# Designing a nanobody against CheC

The chosen site on CheC, an inhibitor of MCP methylation, posed a problem of mixed chemistry. Across its helices, loops and strands, nonpolar side chains lay among charged ones, so a binder had to cover the former without stranding the latter away from water. All structures and effects on binding below were computed, reflecting a model's judgment of the interface rather than any measurement.

Target: MTLMVDIRKLSFINEMAKVGTNGVADNMTKLTGQDAQMEVMKTNFIDVDDLDSQLEPGKRVGVRVRLLNPPHGHILILFPEESAKKITAIMLNDVVDDMSDVSGKMARSAVEEMGNMMASGFIDGWADVMGRMIDTAAPQLVYAPGEEIVTRTAGLGNDDLALFFDSDLTVPSYQIEAEIYAFPDLEEFVELVNGIDVQPA

Starting nanobody: QVQLQESGGGLVQAGGSLRLSCAASAALSDIAIVGWYRQAPGKERAAAAAANILGGTRAADSVKGRFTISRDNAKNTVYLQMNSLKPEDTAVYYCAALVVDFDFNGYWGQGTQVTVSS

Structure prediction before any mutation:
Amino acid sequence: MTLMVDIRKLSFINEMAKVGTNGVADNMTKLTGQDAQMEVMKTNFIDVDDLDSQLEPGKRVGVRVRLLNPPHGHILILFPEESAKKITAIMLNDVVDDMSDVSGKMARSAVEEMGNMMASGFIDGWADVMGRMIDTAAPQLVYAPGEEIVTRTAGLGNDDLALFFDSDLTVPSYQIEAEIYAFPDLEEFVELVNGIDVQPA
Amino acid sequence: QVQLQESGGGLVQAGGSLRLSCAASAALSDIAIVGWYRQAPGKERAAAAAANILGGTRAADSVKGRFTISRDNAKNTVYLQMNSLKPEDTAVYYCAALVVDFDFNGYWGQGTQVTVSS
């Protein structure tokens, strides 16, 4: 079976990258109360085996969100450890009066929730353009070198070639950084793009 | 693993002041949230005051204006300044820290008794 992207649909792919980018940045700004900055996500078609050579080294606290309807795939939010500490502080800011216990499960849940909300911004942007809902599984927290997390997530597809969108996000006032990836299933994404009517249904 | 050791508790008359200290075995820059919690006899443990890595502080309504939390990163020590103490402040005070590390752990000290006499 041959996978083909109608070259006349490239502007649509760029629009999906833009709405995904805006959704992540808007939700991060809303959640932190501080300006989030993110360049429009880049679209990549690369050999999965070459992926880790293009990634910055170091451990990451990752939040992975699986898409449950076409296009299936994953959204991945990676935080450096220093950023994850700040995310925890932001998400648990109101705990003082409501909690009788401090636990590591709370920190894990805080980072998972932040990543899930950022992913929801991306997904809502795509859902609007596609004219349909995209459901997700519960977020998964992963802790490993960033290149390992990204390469393993890209490898969940059956193809040697990965399609993905990526950008870096910053919240300068807090010195928070994040790396954002979207890995839609290649065949399903191509079918979806080639089948999309440019006018709303 | 982070160890937390409280000190500074004791007996004080109503209206008096105490300063509690919590020495941490890890750098405070590794601690996302650190706080003081208290447990009065027959009651559940409740938050008194907390500070986060971003410089924010909060205090429970019952102690707001009277208790101040602060950090000294050079000494790896967190302080709770307690002023205008009341008998209802009598409790065991615990230092607690939420660390975002490989294990995402919360840690508790052993507690220090504060007794405020009428």

Numbering runs sequentially along each chain, with no antibody scheme. Every change was made in the binder, and each mutant was built on and compared with the current lead, initially the starting nanobody.

## 1. F102Y

Phe102 in CDR3 lay against the target's Lys59 and Tyr143. The modelled interface was essentially unchanged, and the change was not kept. Tyrosine held only the Tyr143 contact, suggesting that the hydroxyl added little.

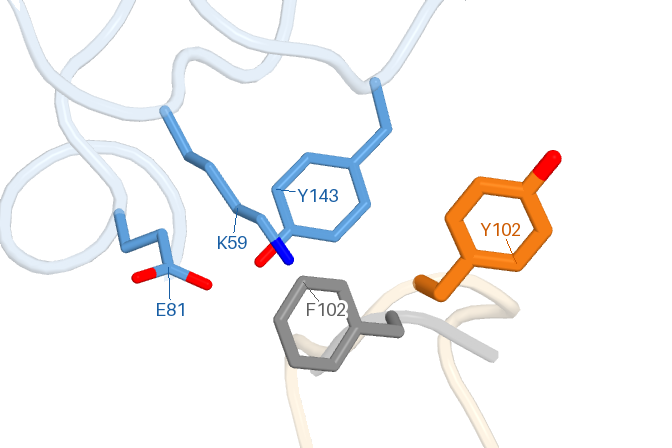
F102Y near target Lys59, Glu81 and Tyr143, with the old side chain gray, the new one orange and target residues blue. In every panel, a dashed line is a polar contact in that particular model; some don't hold up in repeat predictions, and the text doesn't count them.

## 2. I33L

Ile33 in CDR1 rested on the target's Ala89 and Leu92. The mutant was predicted to bind more weakly and was dropped. Leucine left both and only grazed target Val96, so moving the side chain's branch point probably spoiled the fit.

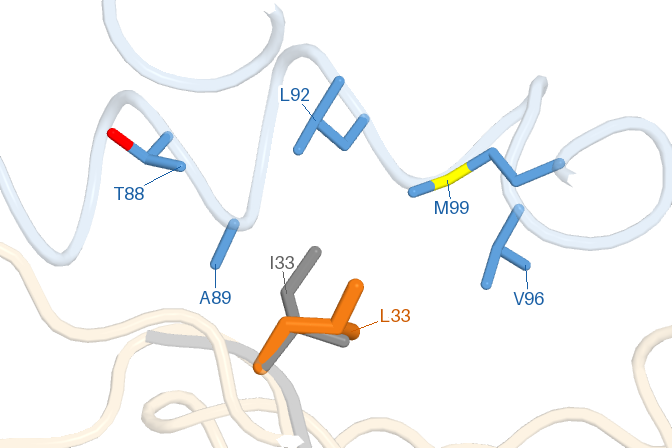
I33L with target Ala89, Leu92 and Val96.

## 3. R58K+D103L+G106S

Arg58 in CDR2 bonded to the target's Asn93 backbone and formed a salt bridge with Asp94. In CDR3, Asp103 had no lasting contact, and Gly106 skimmed target residues 102 to 104. The mutant was superior by the score and became the current lead.

Lys58 kept the salt bridge and leaned on target Asn93 and Val96, while Ser106 remained peripheral. Leu103 settled against target Val61, Arg108, Leu141 and Tyr143, adding a backbone hydrogen bond to Arg108. Covering this largely nonpolar patch plausibly helped, though no change was tested alone.

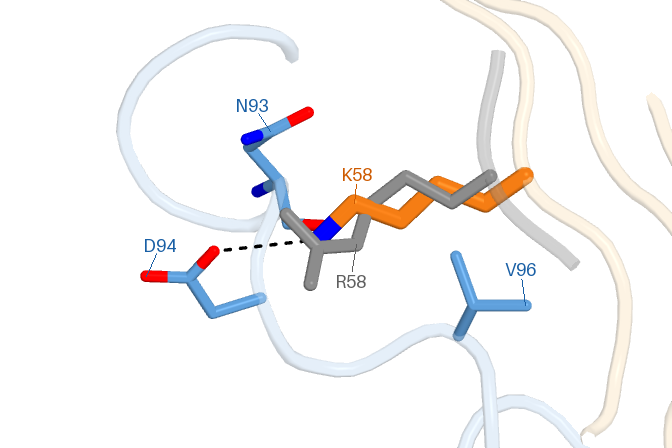
R58K with target Asn93, Asp94 and Val96.

## 4. N52Y+L54F

In CDR2, Asn52 touched the target's Ala89, and Leu54 met its Lys86, Ala89, Ile90 and Tyr174. The modelled interface deteriorated sharply, and the pair was discarded. The binder could not be placed reliably, leaving the cause open, though neighbouring rings may have crowded each other.

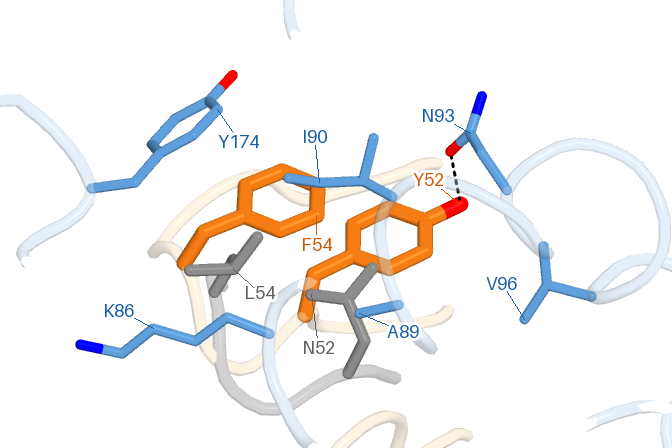
N52Y+L54F with target Lys86, Ala89, Ile90 and Tyr174.

## 5. I33L

This change was tried again in the current lead, where Ile33 contacted target Leu92. The mutant was far inferior by the score and was set aside. Leucine shifted to target Val96 and Val102, and the binder's Lys58 lost its salt bridge. Side-chain shape again seemed to matter beyond hydrophobicity.

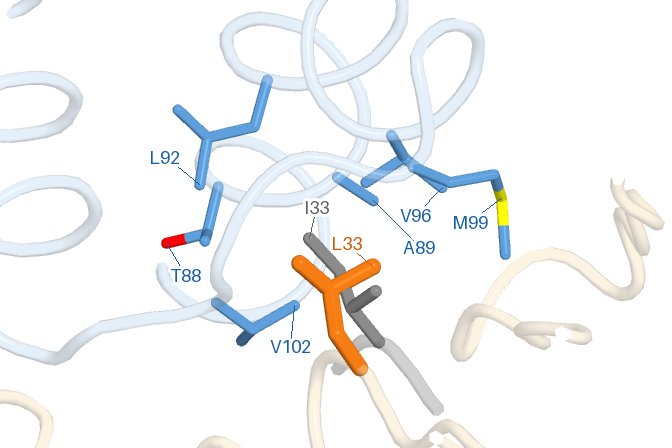
I33L with target Leu92, Val96 and Val102.

## 6. I31F

Ile31 in CDR1 only brushed the target's Lys85. The mutant was predicted to bind more tightly and became the current lead. Phenylalanine was just as marginal, although the binder's Ala32 regained target Thr88 and Lys58 lost its salt bridge. The contacts did not explain the gain.

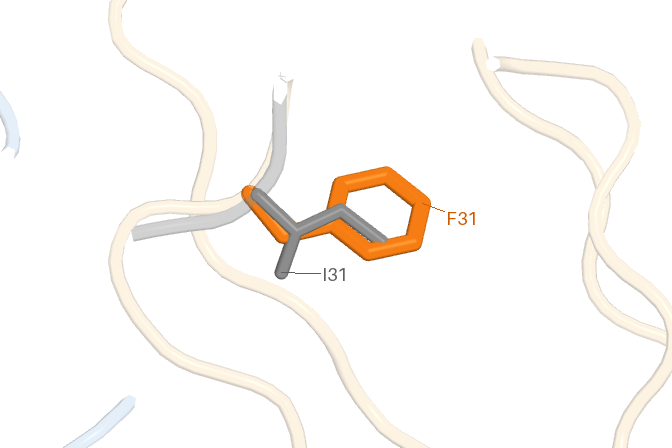
I31F, with no target residue near enough to draw.

## 7. F104I

Phe104 in CDR3 sat among the target's Ala84, Ala107, Arg108 and Val111, with a backbone hydrogen bond to Arg108. Predicted binding became much weaker, and the current lead stood. Isoleucine made no persistent contact, probably because a shorter, branched side chain could not fill the ring's place between the helices.

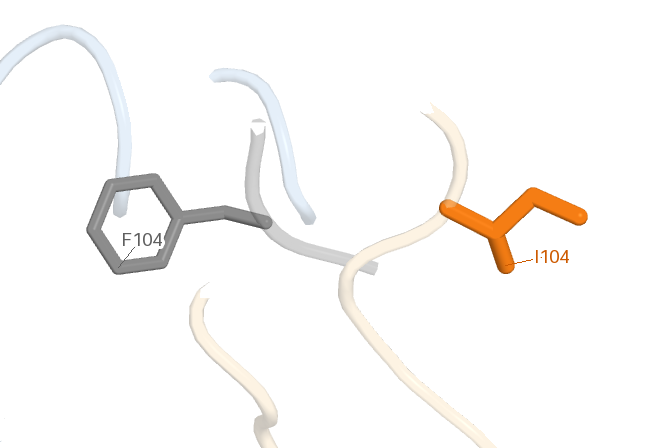
F104I, with the old binder laid onto the new pose and no target residue near enough to draw.

## 8. N52F+A59V

Asn52 touched target Ala89, while Ala59 in CDR2 had no regular partner. The mutant was inferior by the score and was not kept. Phe52 reached target Ala89 and Asn93, and Val59 grazed Met99. A ring beside polar Asn93 may have been a poor match, but the changes could not be separated.

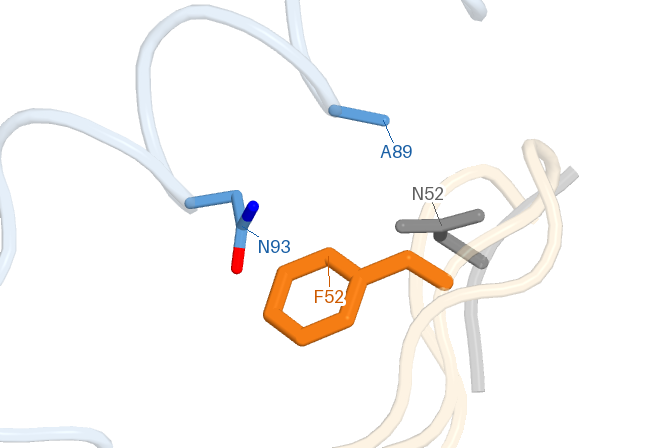
N52F with target Ala89 and Asn93.

## 9. I33P

Ile33 still lay against target Leu92. The modelled interface deteriorated severely, and the change was rejected. No trustworthy pose emerged. Proline restricts the backbone and lacks an amide hydrogen, so it may have distorted CDR1 besides removing isoleucine's shape.

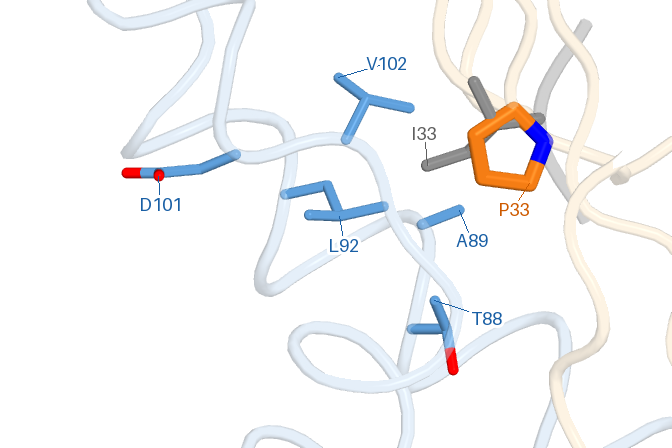
I33P with target Thr88, Ala89 and Leu92.

## 10. S106V

Ser106 touched the target's Val102 and hydrogen-bonded to its backbone. The mutant was predicted to bind more weakly, so serine stayed. Valine contacted target Val102 and Ser103 without that bond, and the binder's Tyr37 lost Val102. A small polar group apparently suited this exposed backbone better.

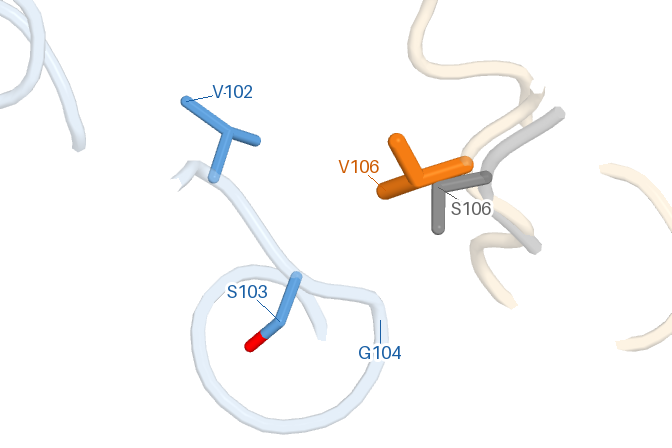
S106V with target Val102, Ser103 and Gly104.

## 11. D101E+N105S

Neither Asp101 nor Asn105 in CDR3 engaged the target consistently. The modelled interface improved, making this mutant the current lead. The longer Glu101 just reached target Glu81 and Tyr143, while Ser105 stayed clear. Such faint contacts offered no explanation, and neither change could be credited alone.

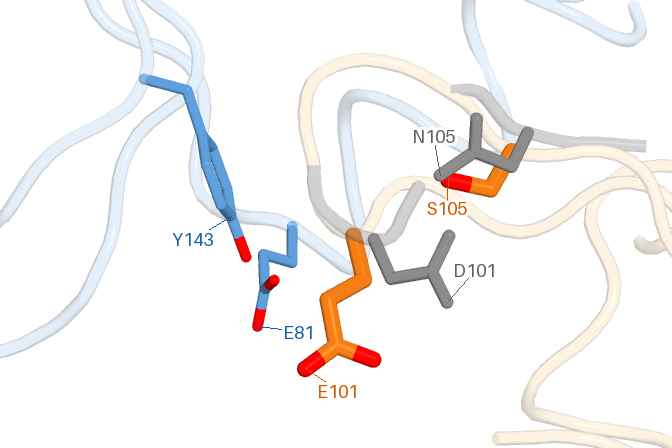
D101E+N105S with target Glu81 and Tyr143.

## 12. N52S+K58R+S106V

Asn52 touched target Ala89, and Ser106 bonded to the Val102 backbone. Lys58 met target Asn93 and Val96, bonding to the Asn93 backbone and again pairing with Asp94. The mutant was inferior by the score and was dropped.

Ser52 scarcely reached Ala89, Arg58 moved its salt bridge to target Asp97, and Val106 lost the backbone bond. S106V had already been unfavorable alone and may have accounted for the decline.

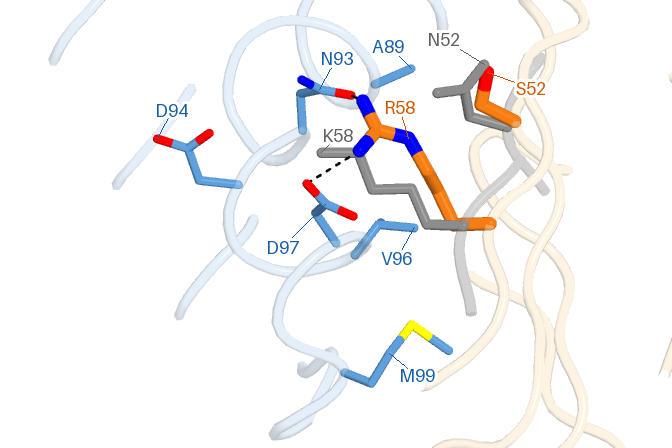
N52S+K58R with target Ala89, Asn93, Asp94 and Asp97.

## 13. F31I+L103D

Both changes restored starting residues. Phe31 brushed target Lys85, while Leu103 covered target Arg108, Leu141, Val142 and Tyr143 and made a backbone bond to Arg108. The mutant was predicted to bind far more weakly and was discarded.

Ile31 lost contact, and Asp103 traded its predecessor's interactions for a salt bridge with Arg108. That charge pair probably could not replace the nonpolar burial, though losing Phe31 may also have contributed.

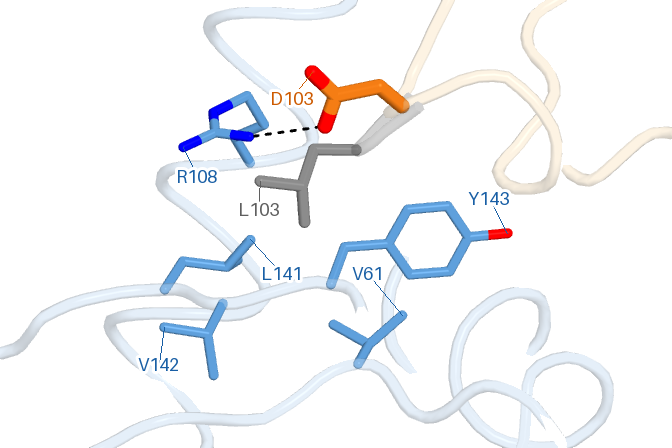
L103D with target Arg108, Leu141, Val142 and Tyr143.

## 14. A32D

Ala32 in CDR1 nestled against the target's Lys85 and Thr88. The mutant was greatly inferior by the score and was not adopted. The model found no dependable placement. Despite the nearby lysine, this spot was probably too tight for a larger, charged group.

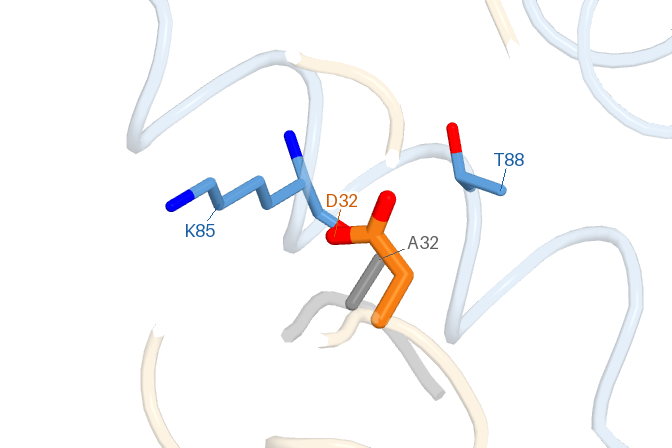
A32D with target Lys85 and Thr88.

## 15. G56N

Gly56 in CDR2 made no sustained contact. Predicted binding stayed about level, and the current lead was retained. Asparagine only skimmed target Asn93, consistent with a position at the rim of the interface.

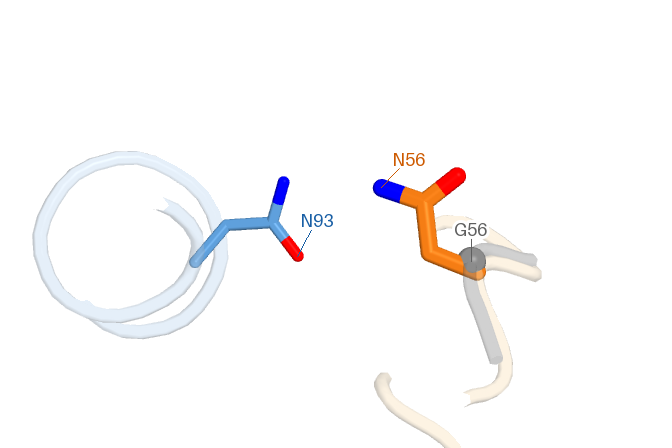
G56N with target Asn93.

## 16. L54Y

Leu54 lay among the target's Lys86, Ala89, Ile90 and Tyr174. The modelled interface improved, and this mutant became the current lead. Tyrosine kept those partners and added a hydrogen bond to the Tyr174 backbone, while the binder's Tyr37 gained one to the backbone of target Ser100.

A ring with a polar tip plausibly suited this patch. Mutant 4 had therefore probably suffered from Tyr52, the missing hydroxyl at 54, or both.

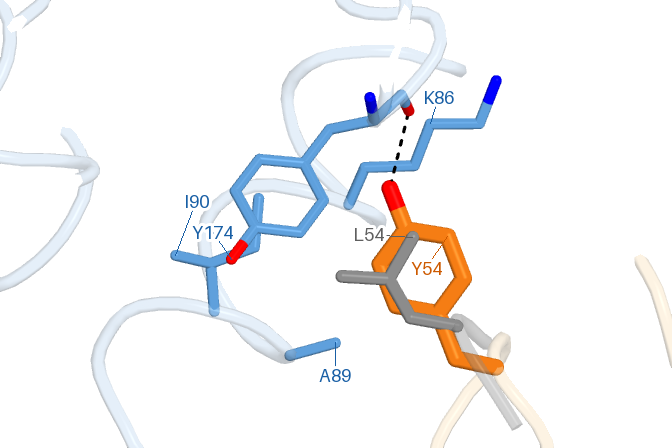
L54Y with target Lys86, Ala89, Ile90 and Tyr174.

## 17. F31V+A59R+F104L

Phe31 and Ala59 lightly touched target Lys85 and Val96, respectively. Phe104 was lodged against target Thr88, Ala107, Arg108 and Val111, retaining its backbone bond to Arg108. Predicted binding was much weaker, and the changes were dropped. No reliable pose was obtained. Losing the ring at 104 was a plausible cause, given mutant 7, but was not isolated here.

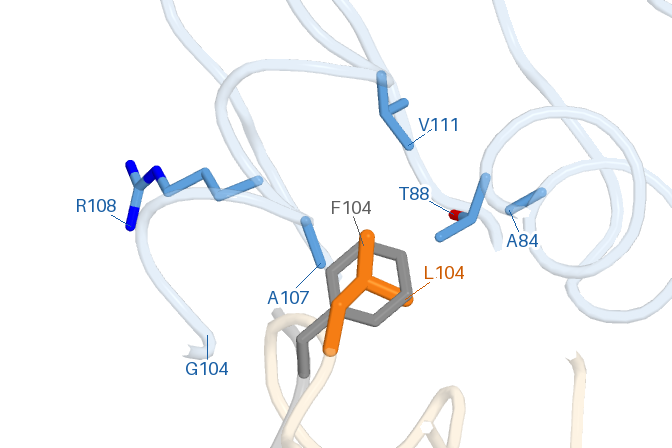
F104L with target Thr88, Ala107, Arg108 and Val111.

## The resulting design

Mutant 16 was the best overall, carrying I31F+L54Y+R58K+D101E+D103L+N105S+G106S. It was far superior to the start by the score, with a confidently predicted interface.

Final nanobody: QVQLQESGGGLVQAGGSLRLSCAASAALSDFAIVGWYRQAPGKERAAAAAANIYGGTKAADSVKGRFTISRDNAKNTVYLQMNSLKPEDTAVYYCAALVVEFLFSSYWGQGTQVTVSS

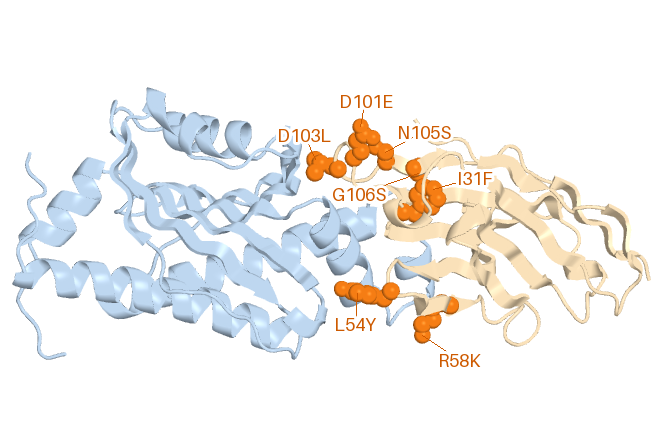
The final complex, with the target pale blue, the binder pale orange and side chains differing from the start as orange spheres.

## What the predictions favored

In CDR3, the predictions favored phenylalanine at 104 against the target's helices and a nonpolar leucine at 103 over its Leu141 to Tyr143 strand, both making backbone bonds to target Arg108. Serine at 106 supplied a small hydrogen-bonding group for the backbone of target Val102, a residue also covered by the binder's framework Tyr37 and Trp108.

In CDR2, they favored tyrosine at 54, bonded to the backbone of target Tyr174, and no tested combination replacing Asn52 helped. CDR1 did best with a small alanine at 32, isoleucine at 33 and, for unclear reasons, phenylalanine at 31.

The predictions argued against aspartate at 32, leucine or proline at 33, isoleucine at 104 and valine at 106, and less directly against aspartate at 103. Overall, they seemed to reward close-fitting nonpolar surfaces and hydrogen bonds to the target's backbone more than salt bridges.